# Designing a nanobody against a Bacillus integrase

The target is a site-specific integrase from an unclassified Bacillus, or possibly one domain of it.

Target sequence: MFLEKLFPHDKKLSIHTVKAYRSDAKTLLSFLTDHSLSFRDIGFPEVKAYNKFIKEKHPAKSSIRKLEVFRRVLDFGYETQFYKAHLSTWISKPISKKG

Starting nanobody, numbered sequentially along the chain: QVQLQESGGGLVQAGGSLRLSCAASGYSDSALGSGWYRQAPGKEREFVAAIPIDGGTKYADSVKGRFTISRDNAKNTVYLQMNSLKPEDTAVYYCAALRIAEGLATYWGQGTQVTVSS

The two are predicted to dock like this:
């Protein structure tokens, strides 16, 4: 039932949003693979590199969503002590460097 | 509602083995990363092992070579194989997962007790 797909996400993400987030996660994974890195290798230089890569390669709206996915991954890593540093602070702070 | 449920804890003698499971119940189909924590009485919760979606696992130094984290995506379940158990491994073990479909949220299980007798 097509309309039944709507009621599970009146408080949840739509299927289109979930697909977009999965694509954003694949973008991050491809970046790491292309640089011979895994998630455990991410430090501040890698956060800066990914942020630059996304902003240079993608439109503003897509960049925001892709960086939000990245921030959430870094936050999870920090919360679970996978990362010792709070890496998302480079992303989540207001970026006042406008030029 | 998505919930994580740990199972497989119990009482085991030193040198023995246990396999913990962390199953996602409810409506959910993927995790960007999953991990295991443990907390012994009077101590802070500590990291044990993690498996991100790319499979690049990480372990605490105290469990390397003895514990193995793995994932069965078809069952939406993460495992912790614990071998060569020591009394200092005694703790409540918690799983955690970052899930896409539930708004990129972190989910925690309720914990399972592991007790290793000397």
């Amino acid at each position: 039932m097509f309309l039944e797909k709507l009621f599970p996400h009146d408080k949840k993400l739509s299927i289109h949003t979930v697909k977009a987030y999965r694509s954003d996660a694949k973008t991050l994974l491809s970046f790491l693979t292309d640089h011979s890195l895994s998630f455990r290798d991410i430090g501040f230089p890698e956060v800066k590199a990914y942020n630059k890569f996304i902003k240079e390669k993608h439109p503003a709206k897509s960049s925001i969503r892709k960086l939000e996915v990245f921030r959430r991954v870094l936050d999870f890593g920090y919360e679970t002590q996978f990362y010792k540093a709070h890496l998302s602070t480079w992303i989540s702070k207001p970026i006042s460097k406008k030029g | 509602q998505v919930q994580l449920q740990e199972s497989g804890g119990g009482l085991v003698q030193a040198g023995g083995s246990l396999r913990l499971s962390c199953a996602a119940s409810g409506y959910s189909d993927s995790a960007l990363g999953s991990g295991w924590y443990r907390q012994a009485p009077g101590k802070e919760r500590e990291f044990v092992a993690a498996i991100p979606i790319d499979g690049g696992t990480k372990y605490a130094d105290s469990v390397k070579g003895r514990f193995t984290i793995s994932r069965d995506n078809a069952k939406n379940t993460v495992y912790l194989q614990m071998n060569s158990l020591k009394p200092e491994d005694t703790a409540v073990y918690y799983c955690a997962a970052l899930r896409i479909a539930e708004g990129l949220a972190t989910y925690w299980g309720q914990g399972t007790q592991v007790t290793v007798s000397s």

All structures and binding effects below are predictions from computer-modelled interfaces, not measurements.

## 1. Position 32

Problem: The binder's Leu32, in CDR1, grazes target Ala25 and Val73. What happens on changing leucine 32 to aspartate?

Solution: The design scores below the start, which remains the working design. It has no reliable modelled pose, but a charge probably suits these nonpolar neighbours poorly.

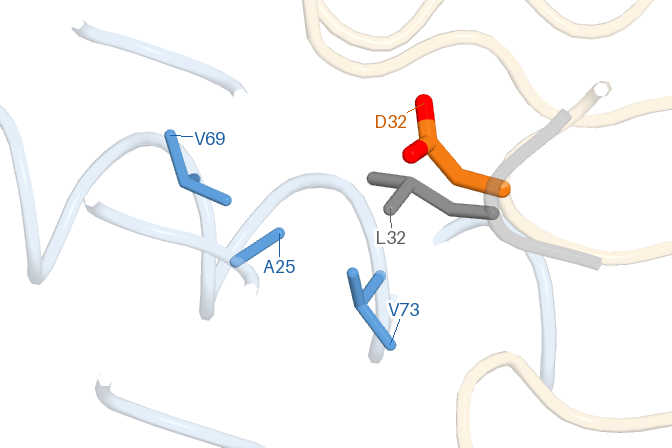
Leucine 32 (gray) to aspartate (orange), overlaid on the earlier pose, with target Ala25, Val69 and Val73 in blue. Dashes in these pictures mark polar contacts in a single prediction; the text counts only contacts that most of the models share.

## 2. Positions 97 and 104

Problem: In CDR3, Ala97 brushes target Phe76, while Leu104 rests against target Tyr21, Val69 and Arg72, its backbone hydrogen-bonding to that arginine. How do alanine 97 to phenylalanine and leucine 104 to methionine fare?

Solution: Predicted affinity is lower, and both changes are dropped. The binder's placement is uncertain, so contacts cannot show which is responsible.

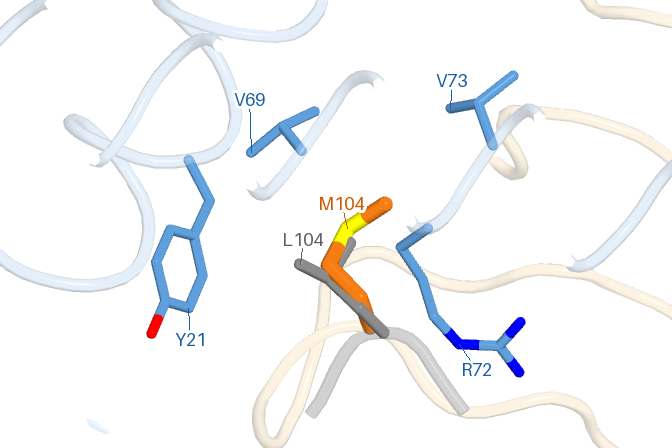
Leucine 104 to methionine, with target Tyr21, Val69, Arg72 and Val73.

## 3. Position 99

Problem: Arg99 in CDR3 makes no lasting contact with the target. Does changing arginine 99 to isoleucine matter?

Solution: This design scores far above the start and becomes the working design. Ile99 has no stable target contact either. Elsewhere, binder Ile53 gains packing against target Leu29, and binder Gly103 loses its backbone hydrogen bond to target Arg72. These differences hardly explain so large a gain; perhaps the branched side chain favors a useful loop shape.

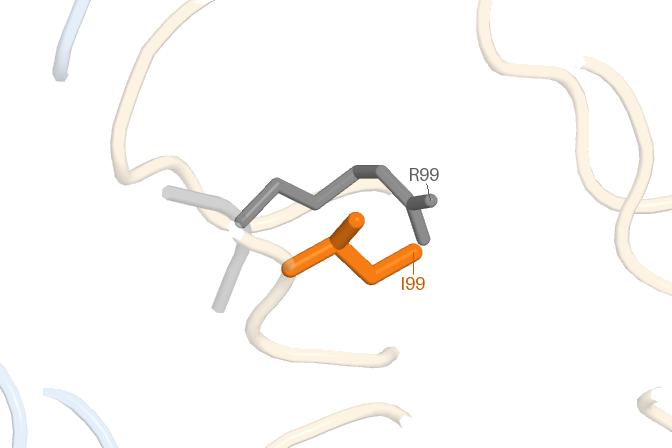
Arginine 99 to isoleucine, with no target residue close enough to draw.

## 4. Positions 32 and 56

Problem: Binder Leu32 now sits against target Ala25, and Gly56 in CDR2 skims target Arg40 and Phe82. What follows from leucine 32 to proline with glycine 56 to isoleucine?

Solution: The pair greatly underperforms the working design in silico and is discarded. No dependable pose emerges. Both changes restrict the backbone, so either might distort its loop.

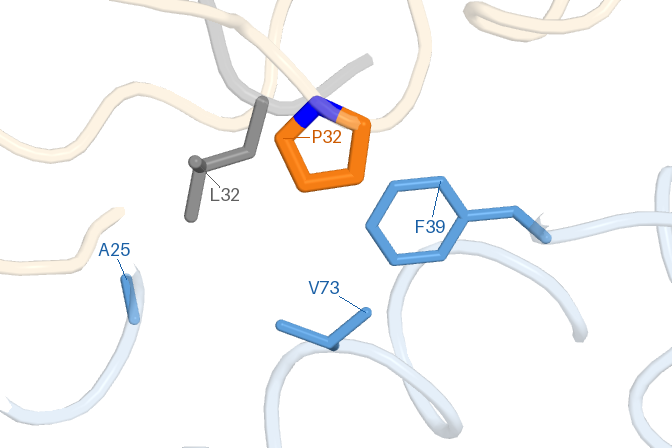
Leucine 32 to proline, with target Ala25, Phe39 and Val73.

## 5. Positions 54 and 100

Problem: Asp54 in CDR2 lies against target Ser38 and Phe39, hydrogen-bonding to the latter's backbone. Ile100 in CDR3 contacts target Tyr21 and Arg22. What about aspartate 54 to glutamate with isoleucine 100 to arginine?

Solution: Predicted affinity is much lower, and neither change stays. The pose is unresolved, but the longer glutamate may miss the hydrogen bond, and the new arginine may repel target Arg22.

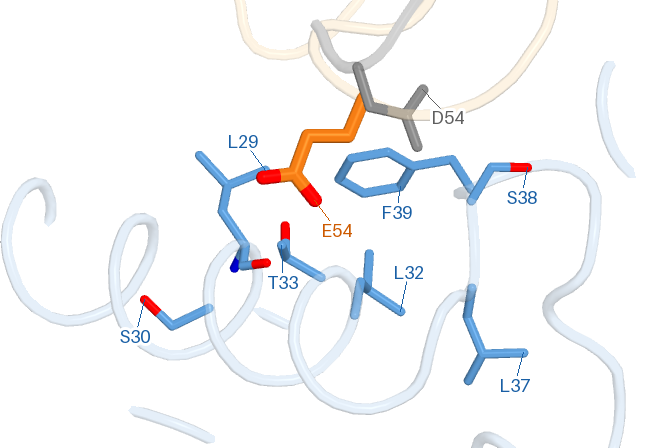
Aspartate 54 to glutamate, overlaid on the earlier pose, near target Leu29, Ser38 and Phe39.

## 6. Positions 52 and 54

Problem: Pro52 in CDR2 nestles against target Phe39 and Phe82, near binder Asp54 and its bond to the target backbone. How do proline 52 to tyrosine and aspartate 54 to tyrosine perform?

Solution: They score far below the working design and are set aside. Tyr52 reaches target Phe39, Val73, Phe76, Phe82 and Tyr83 and hydrogen-bonds to the backbone of target Val73 and Gly77. Tyr54 meets target Leu29 but loses the aspartate's contacts. That loss, or the loss of proline's rigidity, may outweigh the added packing.

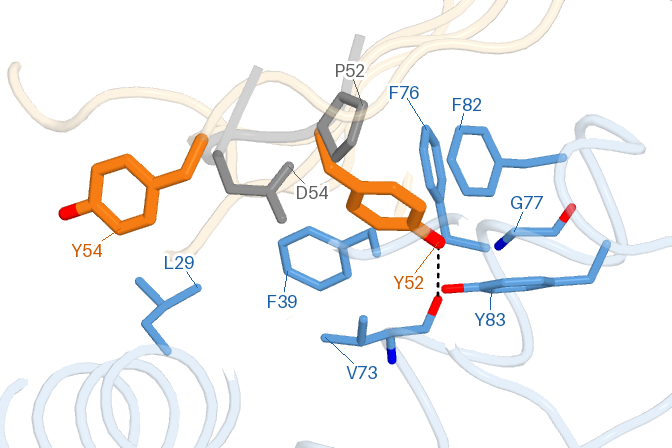
Proline 52 and aspartate 54 to tyrosines, near target Leu29, Phe39, Phe76 and Phe82.

## 7. Position 32

Problem: Binder Leu32 leans on target Ala25. What does the larger ring of leucine 32 to phenylalanine do?

Solution: It underperforms in silico, so leucine stays. Phe32 touches target Ala25, Leu29, Phe39 and Val73, but the binder shifts and its Leu104 loses target Tyr21. Making room for the ring seems to cost packing elsewhere.

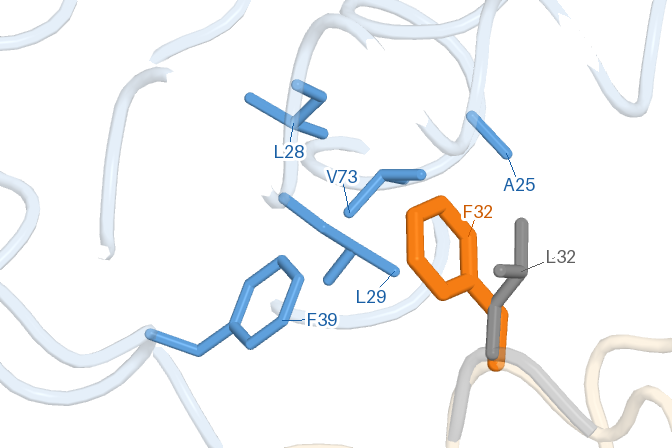
Leucine 32 to phenylalanine, near target Ala25, Leu29, Phe39 and Val73.

## 8. Positions 56 and 104

Problem: Binder Gly56 lightly touches target Arg40 and Phe82, and binder Leu104 covers target Tyr21, Val69 and Arg72. What comes of glycine 56 to proline with leucine 104 to threonine?

Solution: The result scores far below the working design and is not kept. Its binding geometry is uncertain. Proline may strain CDR2, while threonine offers less nonpolar surface.

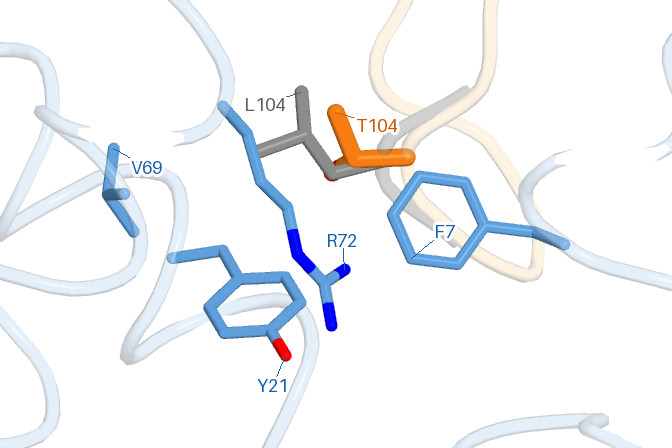
Leucine 104 to threonine, overlaid on the earlier pose, with target Phe7, Tyr21, Val69 and Arg72.

## 9. Positions 32 and 34

Problem: In CDR1, Leu32 contacts target Ala25 and Ser34 just reaches target Phe76. How does the design respond to leucine 32 to glycine and serine 34 to arginine?

Solution: Predicted affinity is far lower, and both are rejected. No clear pose is found. Glycine removes a packing side chain, and arginine may crowd a nonpolar surface with charge.

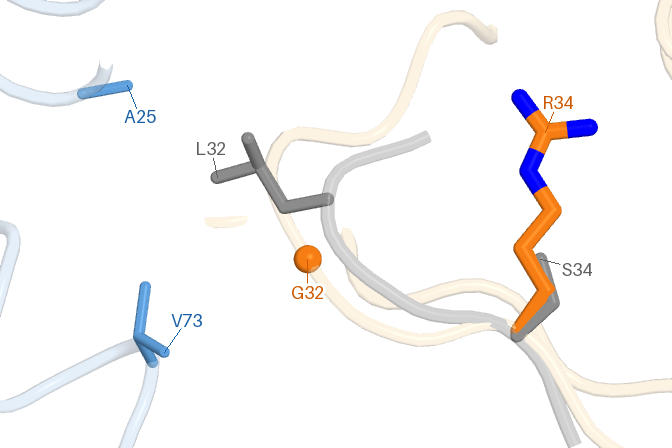
Leucine 32 to glycine and serine 34 to arginine, overlaid on the earlier pose, with target Ala25 and Val73.

## 10. Positions 32 and 54

Problem: Binder Leu32 meets target Ala25, and binder Asp54 engages target Ser38 and Phe39. What is the effect of leucine 32 to isoleucine with aspartate 54 to asparagine?

Solution: Although both preserve size, the design underperforms heavily in silico and is dropped. It cannot be placed reliably. Branching at 32 or charge at 54 may matter, but the pair does not separate them.

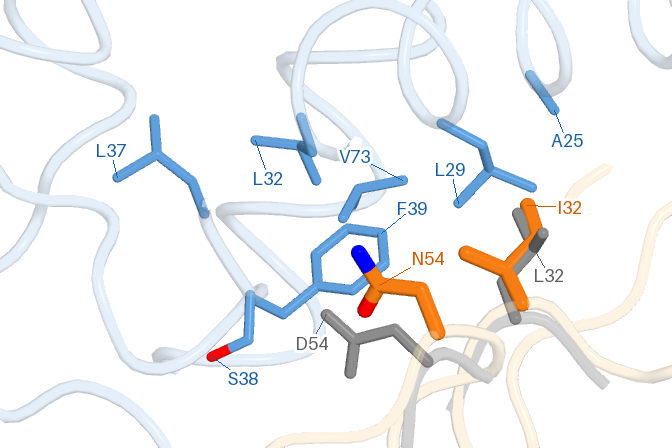
Leucine 32 to isoleucine and aspartate 54 to asparagine, near target Ala25, Ser38 and Phe39.

## 11. Position 52

Problem: Binder Pro52 sits against target Phe39 and Phe82. Where does proline 52 to aspartate lead?

Solution: Predicted affinity is much lower, so proline remains. Asp52 touches the same rings, and binder Ala50 and Lys58 gain contact with target Thr80 and Gln81, respectively. However, hydrogen bonds from binder Thr57 to target Arg40 and binder Lys58 to target Phe82 disappear. Proline probably shapes CDR2 for those bonds and suits aromatic neighbours better than a charge does.

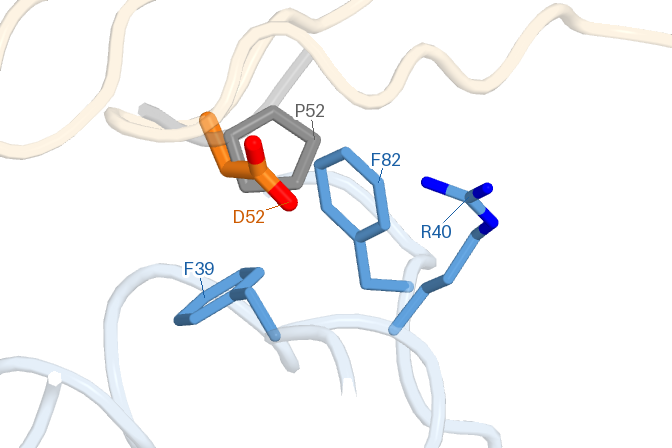
Proline 52 to aspartate, with target Phe39, Arg40 and Phe82.

## 12. Positions 33 and 56

Problem: Gly33 in CDR1 grazes target Phe76, and Gly56 in CDR2 skims target Arg40 and Phe82. What happens with glycine 33 to phenylalanine and glycine 56 to serine?

Solution: The pair outperforms the working design in silico, and both are carried forward. Phe33 settles among target Phe39, Val73, Phe76, Gly77, Phe82 and Tyr83, apparently filling a hydrophobic pocket. Ser56 rests against target Arg40 and hydrogen-bonds to its backbone. Either change or both could supply the gain.

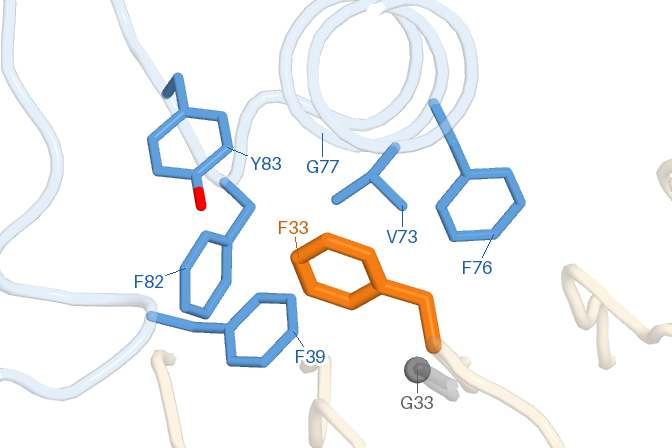
Glycine 33 to phenylalanine, with target Phe39, Val73, Phe76, Gly77, Phe82 and Tyr83.

## 13. Positions 57 and 104

Problem: The backbone of Thr57 in CDR2 hydrogen-bonds to target Arg40. Binder Leu104 bonds likewise to target Arg72 and packs against it, Tyr21 and Val69. How do threonine 57 to isoleucine and leucine 104 to valine fare?

Solution: Predicted affinity is about the same, and the working design stands. Val104 loses target Val69, but both hydrogen bonds survive. Because these use the binder's backbone, they probably allow some side-chain freedom.

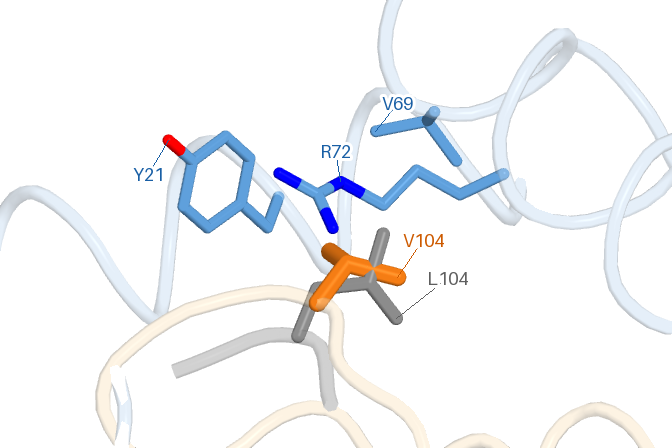
Leucine 104 to valine, with target Tyr21, Val69 and Arg72.

## 14. Positions 102 and 106

Problem: In CDR3, Glu102 brushes target Leu13 and Val18, while Thr106 lies on target Phe76. What results from glutamate 102 to aspartate with threonine 106 to leucine?

Solution: This scores below the working design and is left behind. Asp102 contacts target Lys12 and bonds backbone to backbone with target Leu13. Leu106 touches target Leu3, Phe7 and Phe76, and binder Trp108 also reaches Leu3. Binder Phe33 loses target Gly77, however, so the new contacts may come with a poorer fit in the pocket.

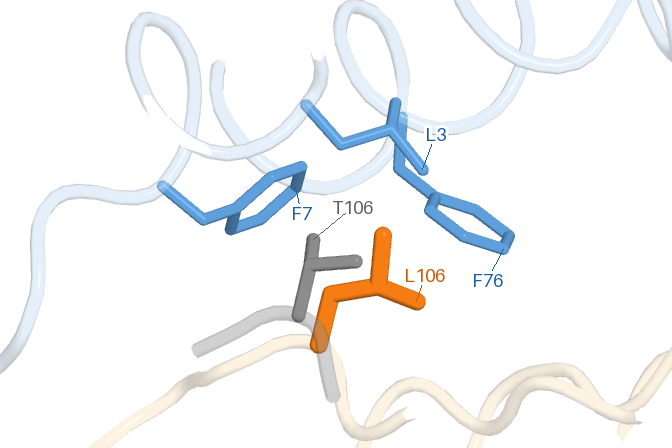
Threonine 106 to leucine, with target Leu3, Phe7 and Phe76.

## 15. Positions 33 and 102

Problem: Binder Phe33 occupies the target's aromatic pocket, and binder Glu102 lightly meets target Leu13 and Val18. What about phenylalanine 33 to valine with glutamate 102 to phenylalanine?

Solution: Predicted affinity is far lower, and neither is retained. Val33 keeps only target Phe76, while Phe102 rests on target Lys12. An underfilled pocket is the likely cause, although the change at 102 could contribute.

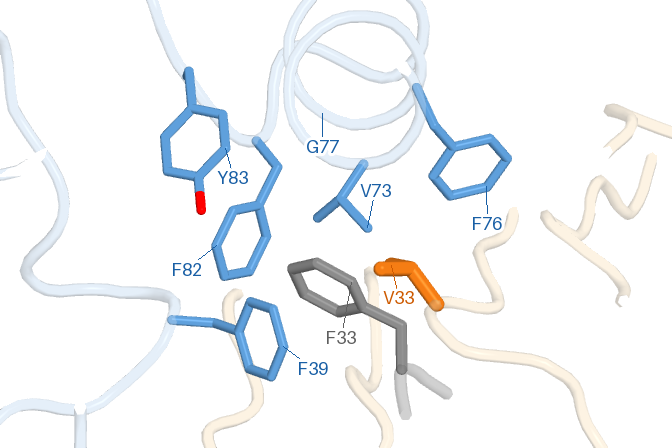
Phenylalanine 33 to valine, with target Phe39, Val73, Phe76, Gly77, Phe82 and Tyr83.

## 16. Position 101

Problem: Ala101 in CDR3 just reaches target Val18. What does alanine 101 to leucine do?

Solution: The design underperforms in silico, so alanine stays. Leu101 only grazes target Val18 and Arg22, while the binder moves and its Phe33 loses target Gly77. The extra bulk appears to disturb the fit for little return.

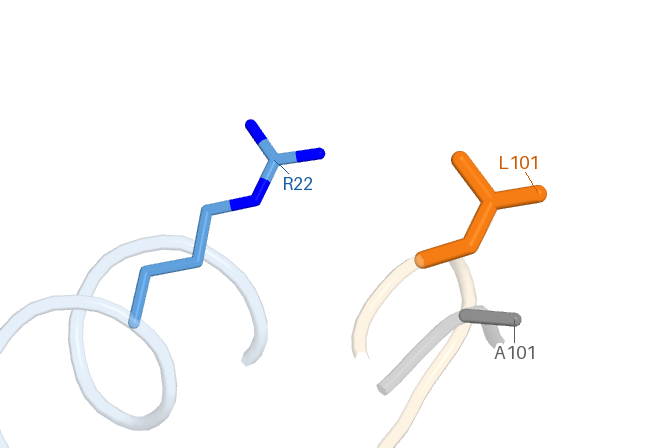
Alanine 101 to leucine, with target Arg22.

## 17. Positions 97 and 100

Problem: Binder Ala97 skims target Phe76, and binder Ile100 presses against target Tyr21 and Arg22. How do alanine 97 to tyrosine and isoleucine 100 to lysine perform?

Solution: They score far below the working design and are discarded. Tyr97 still only skims Phe76, and Lys100 merely brushes target Ala25. The pose moves, separating binder Leu32 from target Ala25 and binder Phe33 from target Gly77. Lost packing and a positive charge near target Arg22 are plausible causes, consistent with design 5, but neither design isolates position 100.

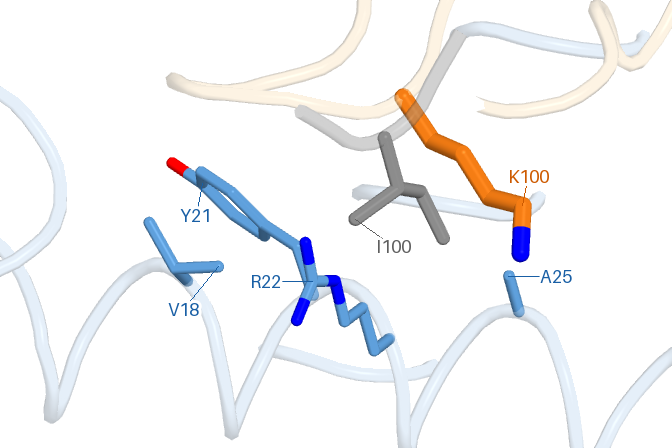
Isoleucine 100 to lysine, with target Val18, Tyr21, Arg22 and Ala25.

## 18. Positions 104 and 107

Problem: In CDR3, Leu104 contacts target Tyr21, Val69 and Arg72, while Tyr107 has no consistent target partner. What follows from leucine 104 to tyrosine with tyrosine 107 to lysine?

Solution: Predicted affinity is lower, leaving the working design in place. Tyr104 keeps leucine's partners and backbone hydrogen bond, and Lys107 finds no lasting contact, so the contacts do not explain the decline.

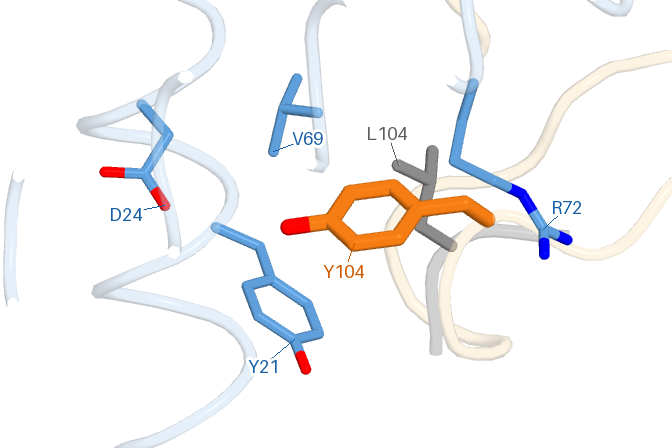
Leucine 104 to tyrosine, with target Tyr21, Asp24, Val69 and Arg72.

## 19. Position 104

Problem: Binder Leu104 lies against target Tyr21, Val69 and Arg72. What is the effect of leucine 104 to isoleucine alone?

Solution: It scores about level with the working design, which is kept. Ile104 preserves the packing and the backbone bond to target Arg72, suggesting that this patch accepts either branching pattern.

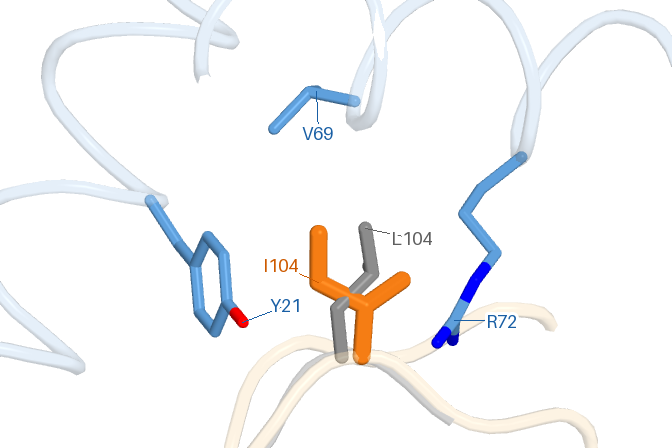
Leucine 104 to isoleucine, with target Tyr21, Val69 and Arg72.

## What this target wants from a binder

The best design overall is design 12, which carries arginine 99 to isoleucine, glycine 33 to phenylalanine and glycine 56 to serine. It scores far above the start, and its interface is predicted with moderate confidence.

Final sequence: QVQLQESGGGLVQAGGSLRLSCAASGYSDSALFSGWYRQAPGKEREFVAAIPIDGSTKYADSVKGRFTISRDNAKNTVYLQMNSLKPEDTAVYYCAALIIAEGLATYWGQGTQVTVSS

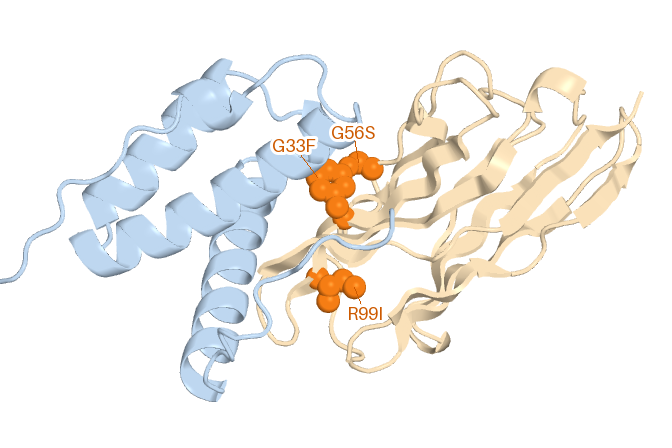
The final complex, with the target pale blue, the binder pale orange and side chains that differ from the start as orange spheres.

The predictions favor a large aromatic side chain at binder position 33, filling the pocket lined by target Phe39, Val73, Phe76, Phe82 and Tyr83. Binder Ala50, Pro52, Ile53, Ala96, Leu98 and Thr106 pack around this patch, while framework Tyr37 and Phe47 meet target Thr80 beside it. In CDR2, the favored arrangement keeps proline at 52, with Asp54, Ser56, Thr57 and Lys58 hydrogen-bonding to target Phe39, Arg40 and Phe82.

Facing the target helix that carries Tyr21, Arg22 and Ala25, the best model has a salt bridge from binder Asp29 to that arginine, leucine at 32 and nonpolar isoleucine at 100. Binder position 104 suits a branched aliphatic residue: leucine, isoleucine or, in the one pairing tried, valine. At 99, isoleucine is strongly preferred to arginine despite making no stable target contact.

The predictions argue against charge at binder positions 32 and 52 and, from paired changes only, against positive charge at 100 or replacing Asp54. They also disfavor added bulk that shifts the binder, as at 32 and 101, where new contacts come at the expense of existing packing.